# Nanobody designs against a Bacillales NADPH-dependent FMN reductase

Target, NADPH-dependent FMN reductase from Bacillales: MRLLGLSGSLTPRSKTYIAVEQALTFAKAYDASVATDLISLRDYKLSFCDGRDPKLYEGDTKQVIQKIENADALIVGTPVYRGSYTGALKNVFDLIPNGALEGKVVGLIATGGTYHHFLAIEHQLKPLFGFFRAHVVPGTVYAHNDHYSDKRLVDPDVIERLRRLGEDVVRLQYAIGGGLAGAEAPPIPRKALKR

Starting nanobody, numbered sequentially rather than by an antibody scheme: QVQLVESGGGLVQAGGSLRLSCAASGFTIDRYQNAWYRQAPGKEREWVAAINPYDDEPRYADSVKGRFTISRDNAKNTVYLQMNSLKPEDTAVYYCNVIRIDPYLIVNDYWGQGTQVTVSA

This is the structural model for those sequences.
């Protein structure tokens, strides 16, 4: 299976990137058949979504859309900005086709400096993946600034939760095989974005 | 201190069989992922088969499904790859791999030196 990490931070070697990378490493350690890749949004020059057909984007935007479409599962991480996920990450989900995540498994990671943000970020992220008809793994991992030292994760409880997340994404994907999309959603037009 | 030693490679005609062995020392294999990789001349190393401590189902690359069988003998601390119906494209150096998570939750990647498998047409 193909497991794509997506780091929604624009900061170099961000805490978010480190946490996503660690979860991917644990997923690969759990099952060698998993092919991992990691997109740091900092490394890509993405278009803002302007309502065009997703097939018409070029360059880095096209590359990111294709990597997401080709993935069987994702681990998505974001820093908490103003109680929510980043605008850069939101733009990625505006750019991809409506069916891009259908039936896929998603693990969630958030990073921040305030412990109260955990519940707020879950309330922000889960409805987004509900729109895409994706399966969110229980146990979103929150990593606080205090869990890091010298640009490394050092808190054993957070590292163990990242291990569990990485393994559970793989286990859930194999259990459902990408065939569990749920009841057919009503048509959700992208016409307003194409105009 | 951790060592992996592959054996059982050799020359075989197409359609033939070989059994590779990977003897492990310095740890017990049943608590960690055990895998086989191969590298053909001029190509990148590719995954072939794996067995995990977390489920009982072995996993195989599509190119070897139905022909290769991974197994382990915990009493001998050894992993096997039974290779049947061999094809010339199976010619490669085969490597045993173990992934270990240490008590500090650092992932360590251990490799044997490899064993040559050559399949003649």

Nothing here was tested at the bench: all structures and effects on binding are a model's predictions.

## The binder's CDR2 and CDR3

Round 1 made the mutation Arg59Ser in the binder's CDR2 and came out behind the starting design in the prediction. A long, positively charged side chain became a short, neutral one. Neither design could be placed reliably on the target, so no contact accounts for the loss.

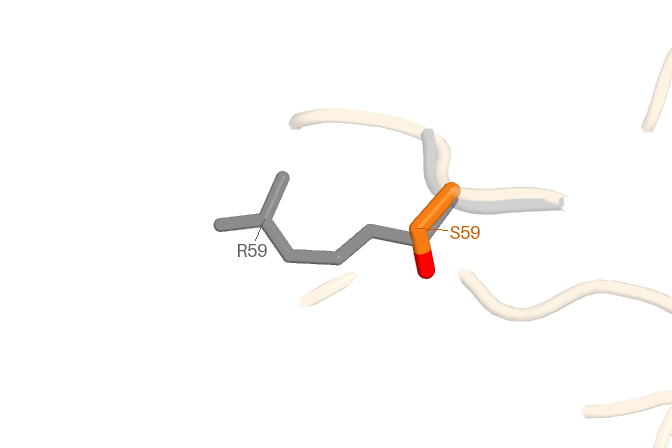
Arg59Ser with the old binder laid onto the new pose, old side chain gray and new orange; target residues, blue in the close-ups, are too distant to appear here. Dashes in these pictures mark polar contacts in a single prediction; the text follows the consensus of the predictions, so the two can differ.

Round 2 paired Asn52Asp in CDR2 with Ile101Tyr in CDR3, for a predicted loss. The first added a negative charge, and the second replaced a branched aliphatic side chain with a larger aromatic one. The pose remained uncertain, and this round alone could not separate their effects.

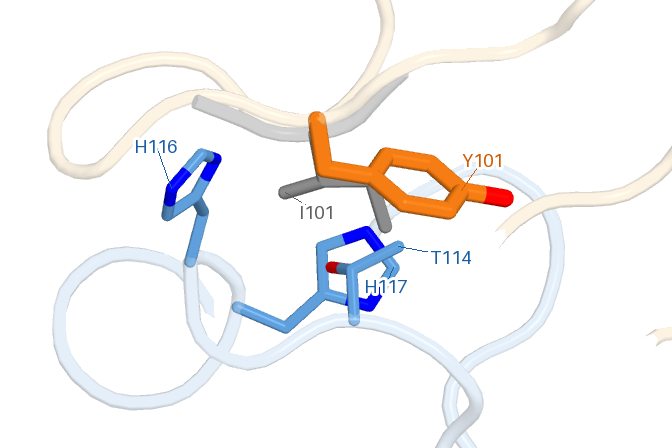
Ile101Tyr, with the old binder laid onto the new pose, beside the target's Thr114, His116 and His117.

Round 3 tried Asn52Asp by itself, and predicted affinity was again lower. The aspartate was therefore unfavorable without Tyr101, though with no reliable pose the reason was unclear. The starting sequence remained the best design so far.

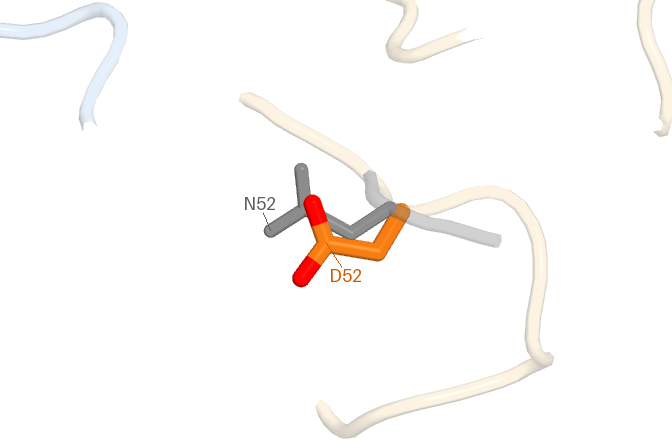
Asn52Asp, with the old binder laid onto the new pose and no target residue near enough to draw.

Round 4 introduced Ile106Arg in CDR3 and came out ahead in the prediction. The binder now had a defined pose, yet Arg106 made no consistent contact with the target, so the contacts did not explain the gain. Replacing a hydrophobic side chain with a charged one may have changed how the loop was presented. Arg106 was carried forward.

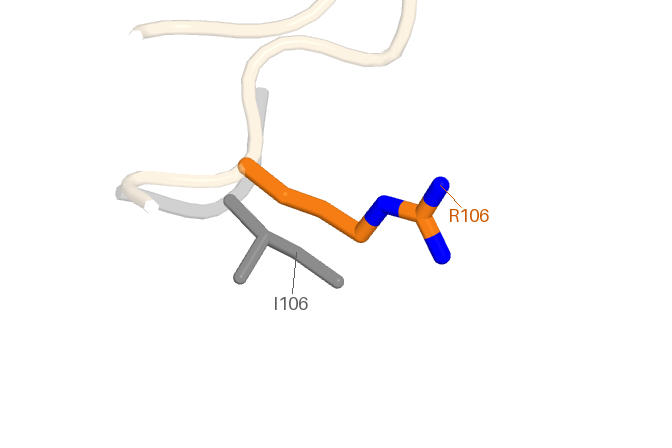
Ile106Arg, with no target residue within drawing range.

## The target's Phe26 helix and the loop after it

In round 5, Ile101Ser in CDR3 brought a large predicted loss. In the best design so far, the binder's Ile101 had rested against Phe26 on a target helix. With serine, the pose became uncertain. A small polar side chain covers an aromatic ring poorly, so the loss of hydrophobic contact was a likely cause.

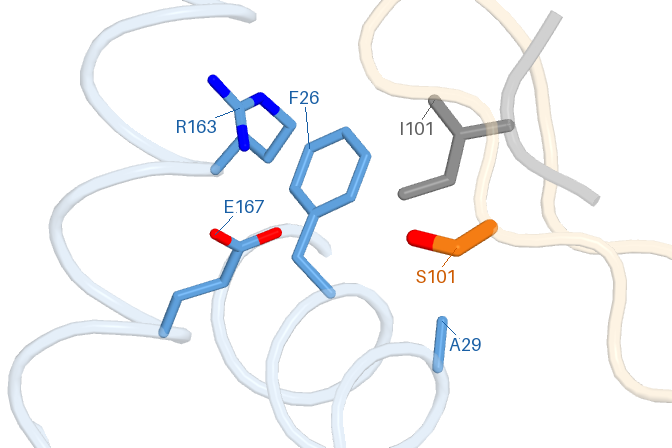
Ile101Ser among the target's Phe26, Ala29, Arg163 and Glu167.

Round 6 tested Arg59Gln in CDR2, which came out far behind in the prediction. The binder's Arg59 had formed a salt bridge with the target's Asp31 and lain against its Ser33 and Tyr174. Glutamine is shorter and uncharged, and the variant had no reliable placement. This suggested that the pose, with the rest of the sequence as it then stood, relied on the arginine.

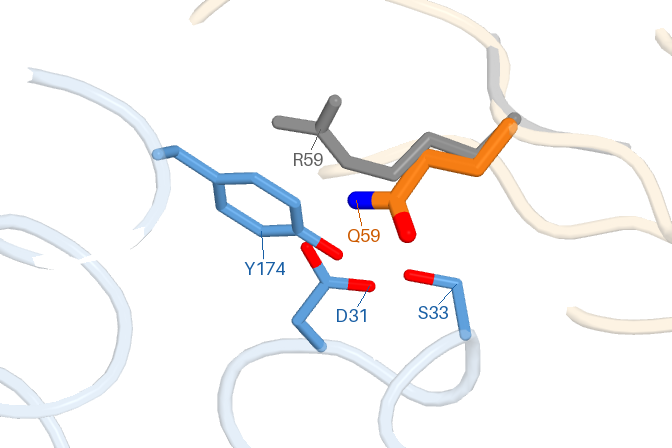
Arg59Gln, laid onto the earlier design's pose, with the target's Asp31, Ser33 and Tyr174.

Round 7 shortened two CDR3 side chains through Ile99Val and Val107Ala, and predicted affinity was much lower. The binder's Ile99 had touched the target's Ala29, while its Val107 had covered Thr25 and Phe26 on the same helix. The variant lost its defined pose. Trimming both may have left too little nonpolar surface against the helix, but neither mutation could be blamed individually.

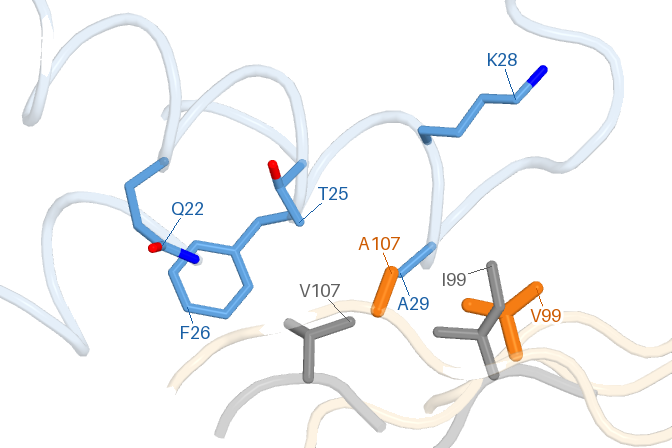
Val107Ala and Ile99Val beside the target's Gln22, Thr25, Phe26, Lys28 and Ala29.

Round 8 combined Gln33Lys in CDR1 with Leu105Phe in CDR3, and the result was a large predicted loss. The binder's Gln33 had hydrogen-bonded to the backbone of the target's Lys28, Ala29 and Ala32, where the helix ends, and had touched Asp31 and Ala32. Its Leu105 had lain against the target's Ile159 and Glu160. No dependable pose survived. Lysine lacks the amide that suits glutamine to backbone hydrogen bonding, and phenylalanine is bulkier and more rigid than leucine, so either could have been responsible.

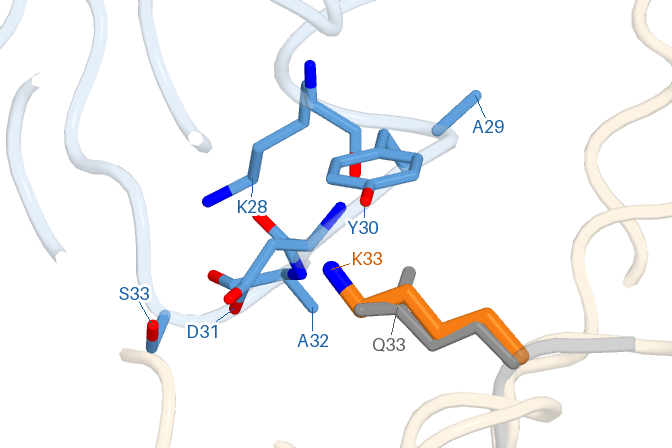
Gln33Lys, laid onto the earlier design's pose, with the target's Lys28, Ala29, Tyr30, Asp31, Ala32 and Ser33.

Round 9 put Arg59Gln in CDR2 together with Val107Ala in CDR3 and came out ahead in the prediction. The binder shifted on the target. Gln59 had no lasting contact in place of the arginine's salt bridge. Ala107 still sat against the target's Thr25 and Phe26, and its backbone now hydrogen-bonded to the target's Gln22.

The shift also brought in the binder's framework: Tyr37 hydrogen-bonded to the backbone of the target's Ala32, and Glu44 formed a salt bridge with the target's Arg2. The binder's Ile99 gained contact with the target's Lys28. In exchange, the binder's Gln33 gave up its contact with Asp31 and its hydrogen bond to Ala32, and its Tyr54 left the target's Tyr30.

Since Arg59Gln alone had been a large predicted loss, Ala107 made the difference in that background. The smaller side chain plausibly let CDR3 settle against the helix in a pose that needed no salt bridge to Asp31. Alanine had not been enough in round 7, alongside Val99 and Arg59, so its value appeared to depend on context. Both mutations were kept.

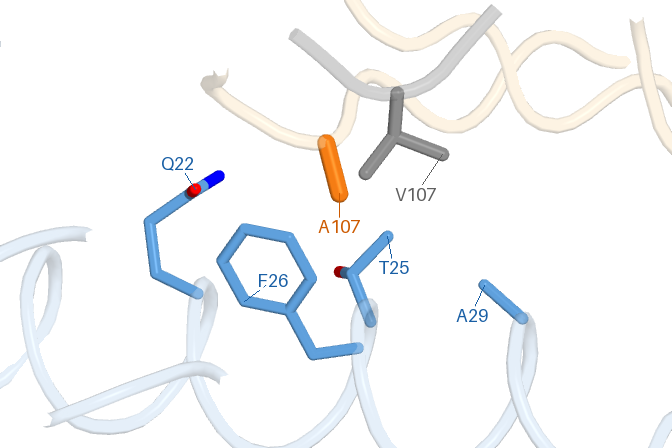
Val107Ala with the target's Gln22, Thr25, Phe26 and Ala29.

Round 10, Gln59Ile in CDR2 with Ile101Phe in CDR3, left predicted affinity much lower. In the shifted pose, the binder's Gln59 had made no regular contact and its Ile101 had only grazed the target's Phe26. The variant could not be placed with confidence. An aromatic ring may have fitted poorly beside the helix, but such sparse contacts did not explain the loss or assign it to either mutation.

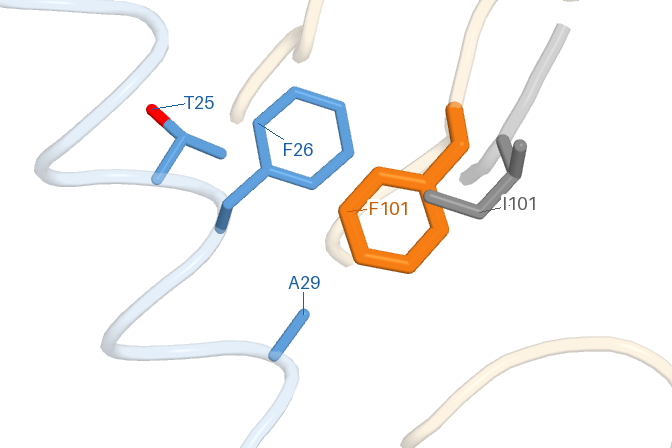
Ile101Phe, laid onto the earlier design's pose, near the target's Thr25, Phe26 and Ala29.

## The CDR3 tip and the CDR2 edge

Round 11 made the single CDR3 mutation Asp102Leu, for a large predicted loss. The binder's Asp102 had formed a salt bridge with Arg152 in a target loop, whereas leucine found no stable partner. The pose moved, and the binder's Arg106, which in the round 9 design hydrogen-bonded to the backbone of the target's Leu153 and touched Ile159, lost both interactions. The binder's Ile101 gained packing against the target's Phe26 and Ala29, but that did not compensate. The aspartate had probably helped hold CDR3 beside the Arg152 loop.

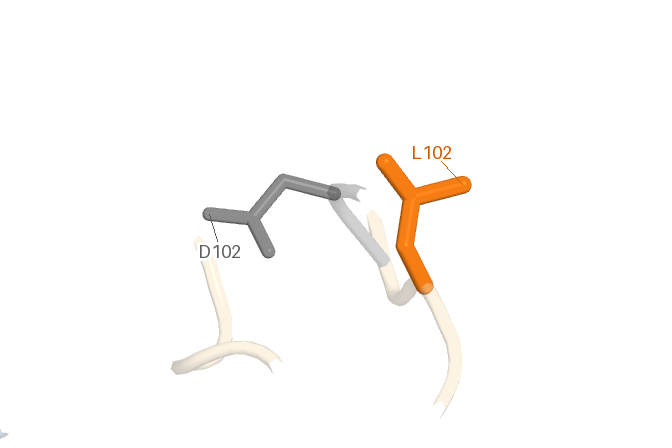
Asp102Leu, with the old binder laid onto the new pose and no target residue close enough to show.

Round 12 combined Asn52Lys in CDR2 with Pro103Ser in CDR3 and gave a predicted gain. Neither original residue had touched the target consistently. Lys52 just brushed the target's Tyr30, and Ser103 still had no regular contact. Next door, the binder's Tyr104 came to rest on the target's Val154, while the binder's Gln33 lost its hydrogen bond to the backbone of Ala29. Removing proline's backbone constraint may have let Tyr104 reach the target, although the two mutations were not tested separately. Both were carried forward.

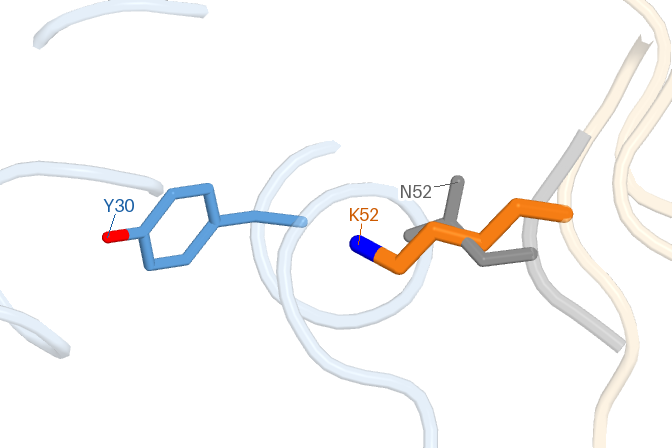
Asn52Lys next to the target's Tyr30.

In round 13, the reversions Lys52Asn and Ala107Val came out far behind in the prediction. The best design so far had Lys52 lightly touching the target's Tyr30, and Ala107 against Thr25 and Phe26 with its backbone bonded to Gln22. The variant had no settled pose. It recreated the pairing of Gln59 with Val107 from round 6, which pointed toward the valine, but removing the lysine may also have contributed.

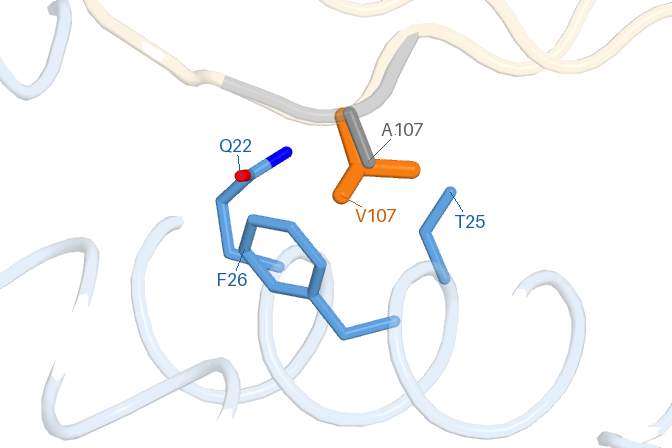
Ala107Val, laid onto the earlier design's pose, with the target's Gln22, Thr25 and Phe26.

Round 14 changed CDR3 through Asn97Arg and Ile101His, and predicted affinity fell sharply. The binder's Asn97 had made only glancing contact with the target's Lys28, as had its Ile101 with Phe26. The pose became unreliable. Arginine could have placed a bulky positive charge near Lys28, and histidine put a polar ring at an aliphatic position, but their shares of the loss remained unknown.

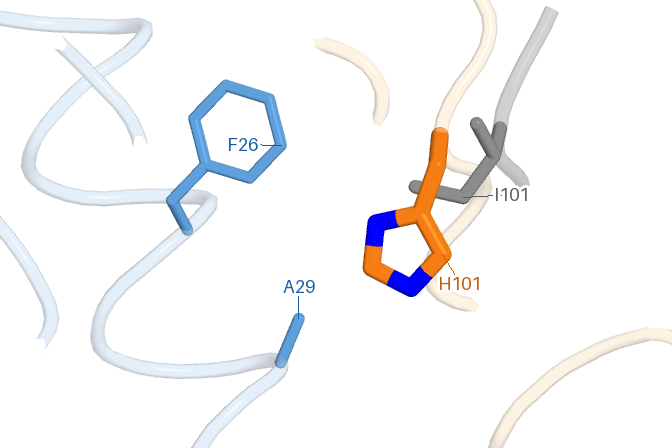
Ile101His, laid onto the earlier design's pose, near the target's Phe26 and Ala29.

## CDR3 beside the target's Arg152 loop

Round 15 paired Arg106Glu with Ala107Val in CDR3, producing a large predicted loss. The binder's Arg106 had lain along the target's Arg152, Leu153 and Ile159 and hydrogen-bonded to the Leu153 backbone, despite the like charge of Arg152. Glutamate might seem a better charge match, but it is shorter and cannot ordinarily donate a hydrogen bond through its side chain. The variant had no trustworthy pose. Because valine also replaced Ala107 against the Phe26 helix, this was not a clean test of charge reversal.

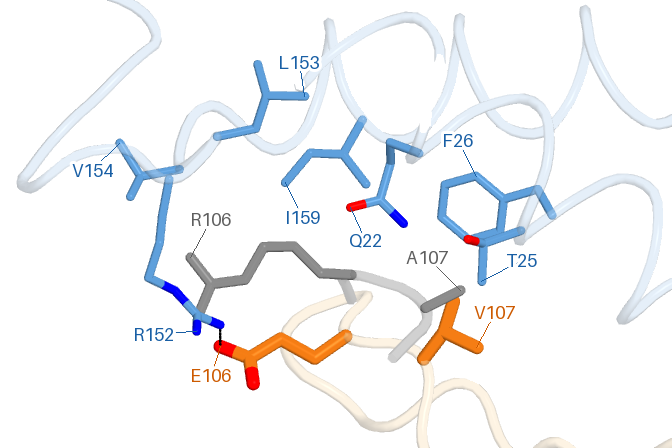
Arg106Glu and Ala107Val with the target's Gln22, Thr25, Phe26, Arg152, Leu153, Val154 and Ile159.

Round 16 tried Pro53Tyr in CDR2 with Arg106Thr in CDR3 and came out behind in the prediction. Binder position 53 made no persistent contact as either residue. Thr106 touched the target's Gln22 and Ile159 but lacked the arginine's packing on Arg152 and Leu153 and its hydrogen bond to the Leu153 backbone. Reach and hydrogen bonding may have mattered more than relieving charge repulsion, although Tyr53 could have acted indirectly.

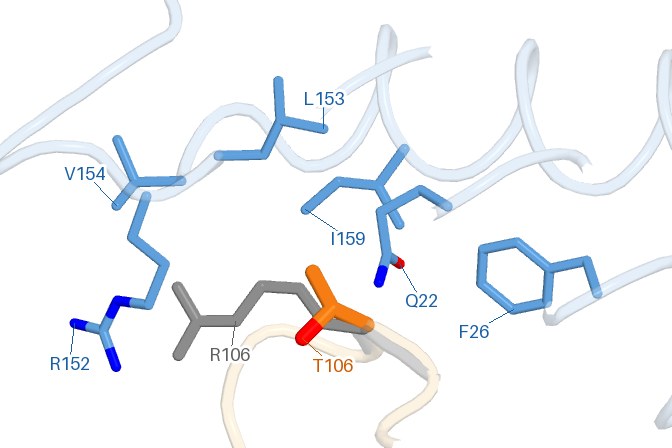
Arg106Thr with the target's Gln22, Phe26, Arg152, Leu153, Val154 and Ile159.

## The interface as a whole

The best design overall came from round 12 and carried Asn52Lys, Arg59Gln, Pro103Ser, Ile106Arg and Val107Ala. It came out far ahead of the start in the prediction, with a confidently modelled interface.

Its sequence was: QVQLVESGGGLVQAGGSLRLSCAASGFTIDRYQNAWYRQAPGKEREWVAAIKPYDDEPQYADSVKGRFTISRDNAKNTVYLQMNSLKPEDTAVYYCNVIRIDSYLRANDYWGQGTQVTVSA

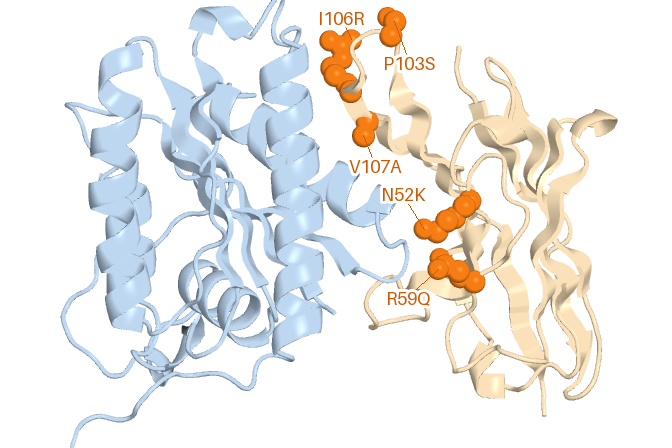
The final complex, with the target pale blue, the binder pale orange and side chains that differ from the start as orange spheres.

Along the target's Phe26 helix, the predictions favored aliphatic CDR3 side chains. The binder's Ile99 covered Thr25, Lys28 and Ala29, while a small Ala107, in combination with Gln59, fitted against Thr25 and Phe26 and hydrogen-bonded to Gln22 through its backbone. At the helix end, they favored polar partners: the binder's Gln33 bonded to the Lys28 backbone, and its Asp109 paired with the Lys28 side chain. From the framework, Tyr37 bonded to the target's Ala32 backbone, Trp47 covered Ala32 and Ser33, and Glu44 paired with Arg2. Several of these binder positions were never varied, so their support was structural only.

At the target's Arg152 loop, the predictions favored a long hydrogen-bond donor at binder position 106, even beside a like charge, with Tyr104 resting on the target's Val154. They also favored an acid at binder position 102, although its salt bridge to Arg152 was not among the final design's main contacts.

They weighed against leucine at binder position 102, serine at 101, aspartate at 52 in the starting sequence, and valine at 107 alongside Gln59. Rings at 101, lysine at 33, arginine at 97 and shorter replacements for Arg106 appeared only in paired mutations with predicted losses, which made them weaker warnings.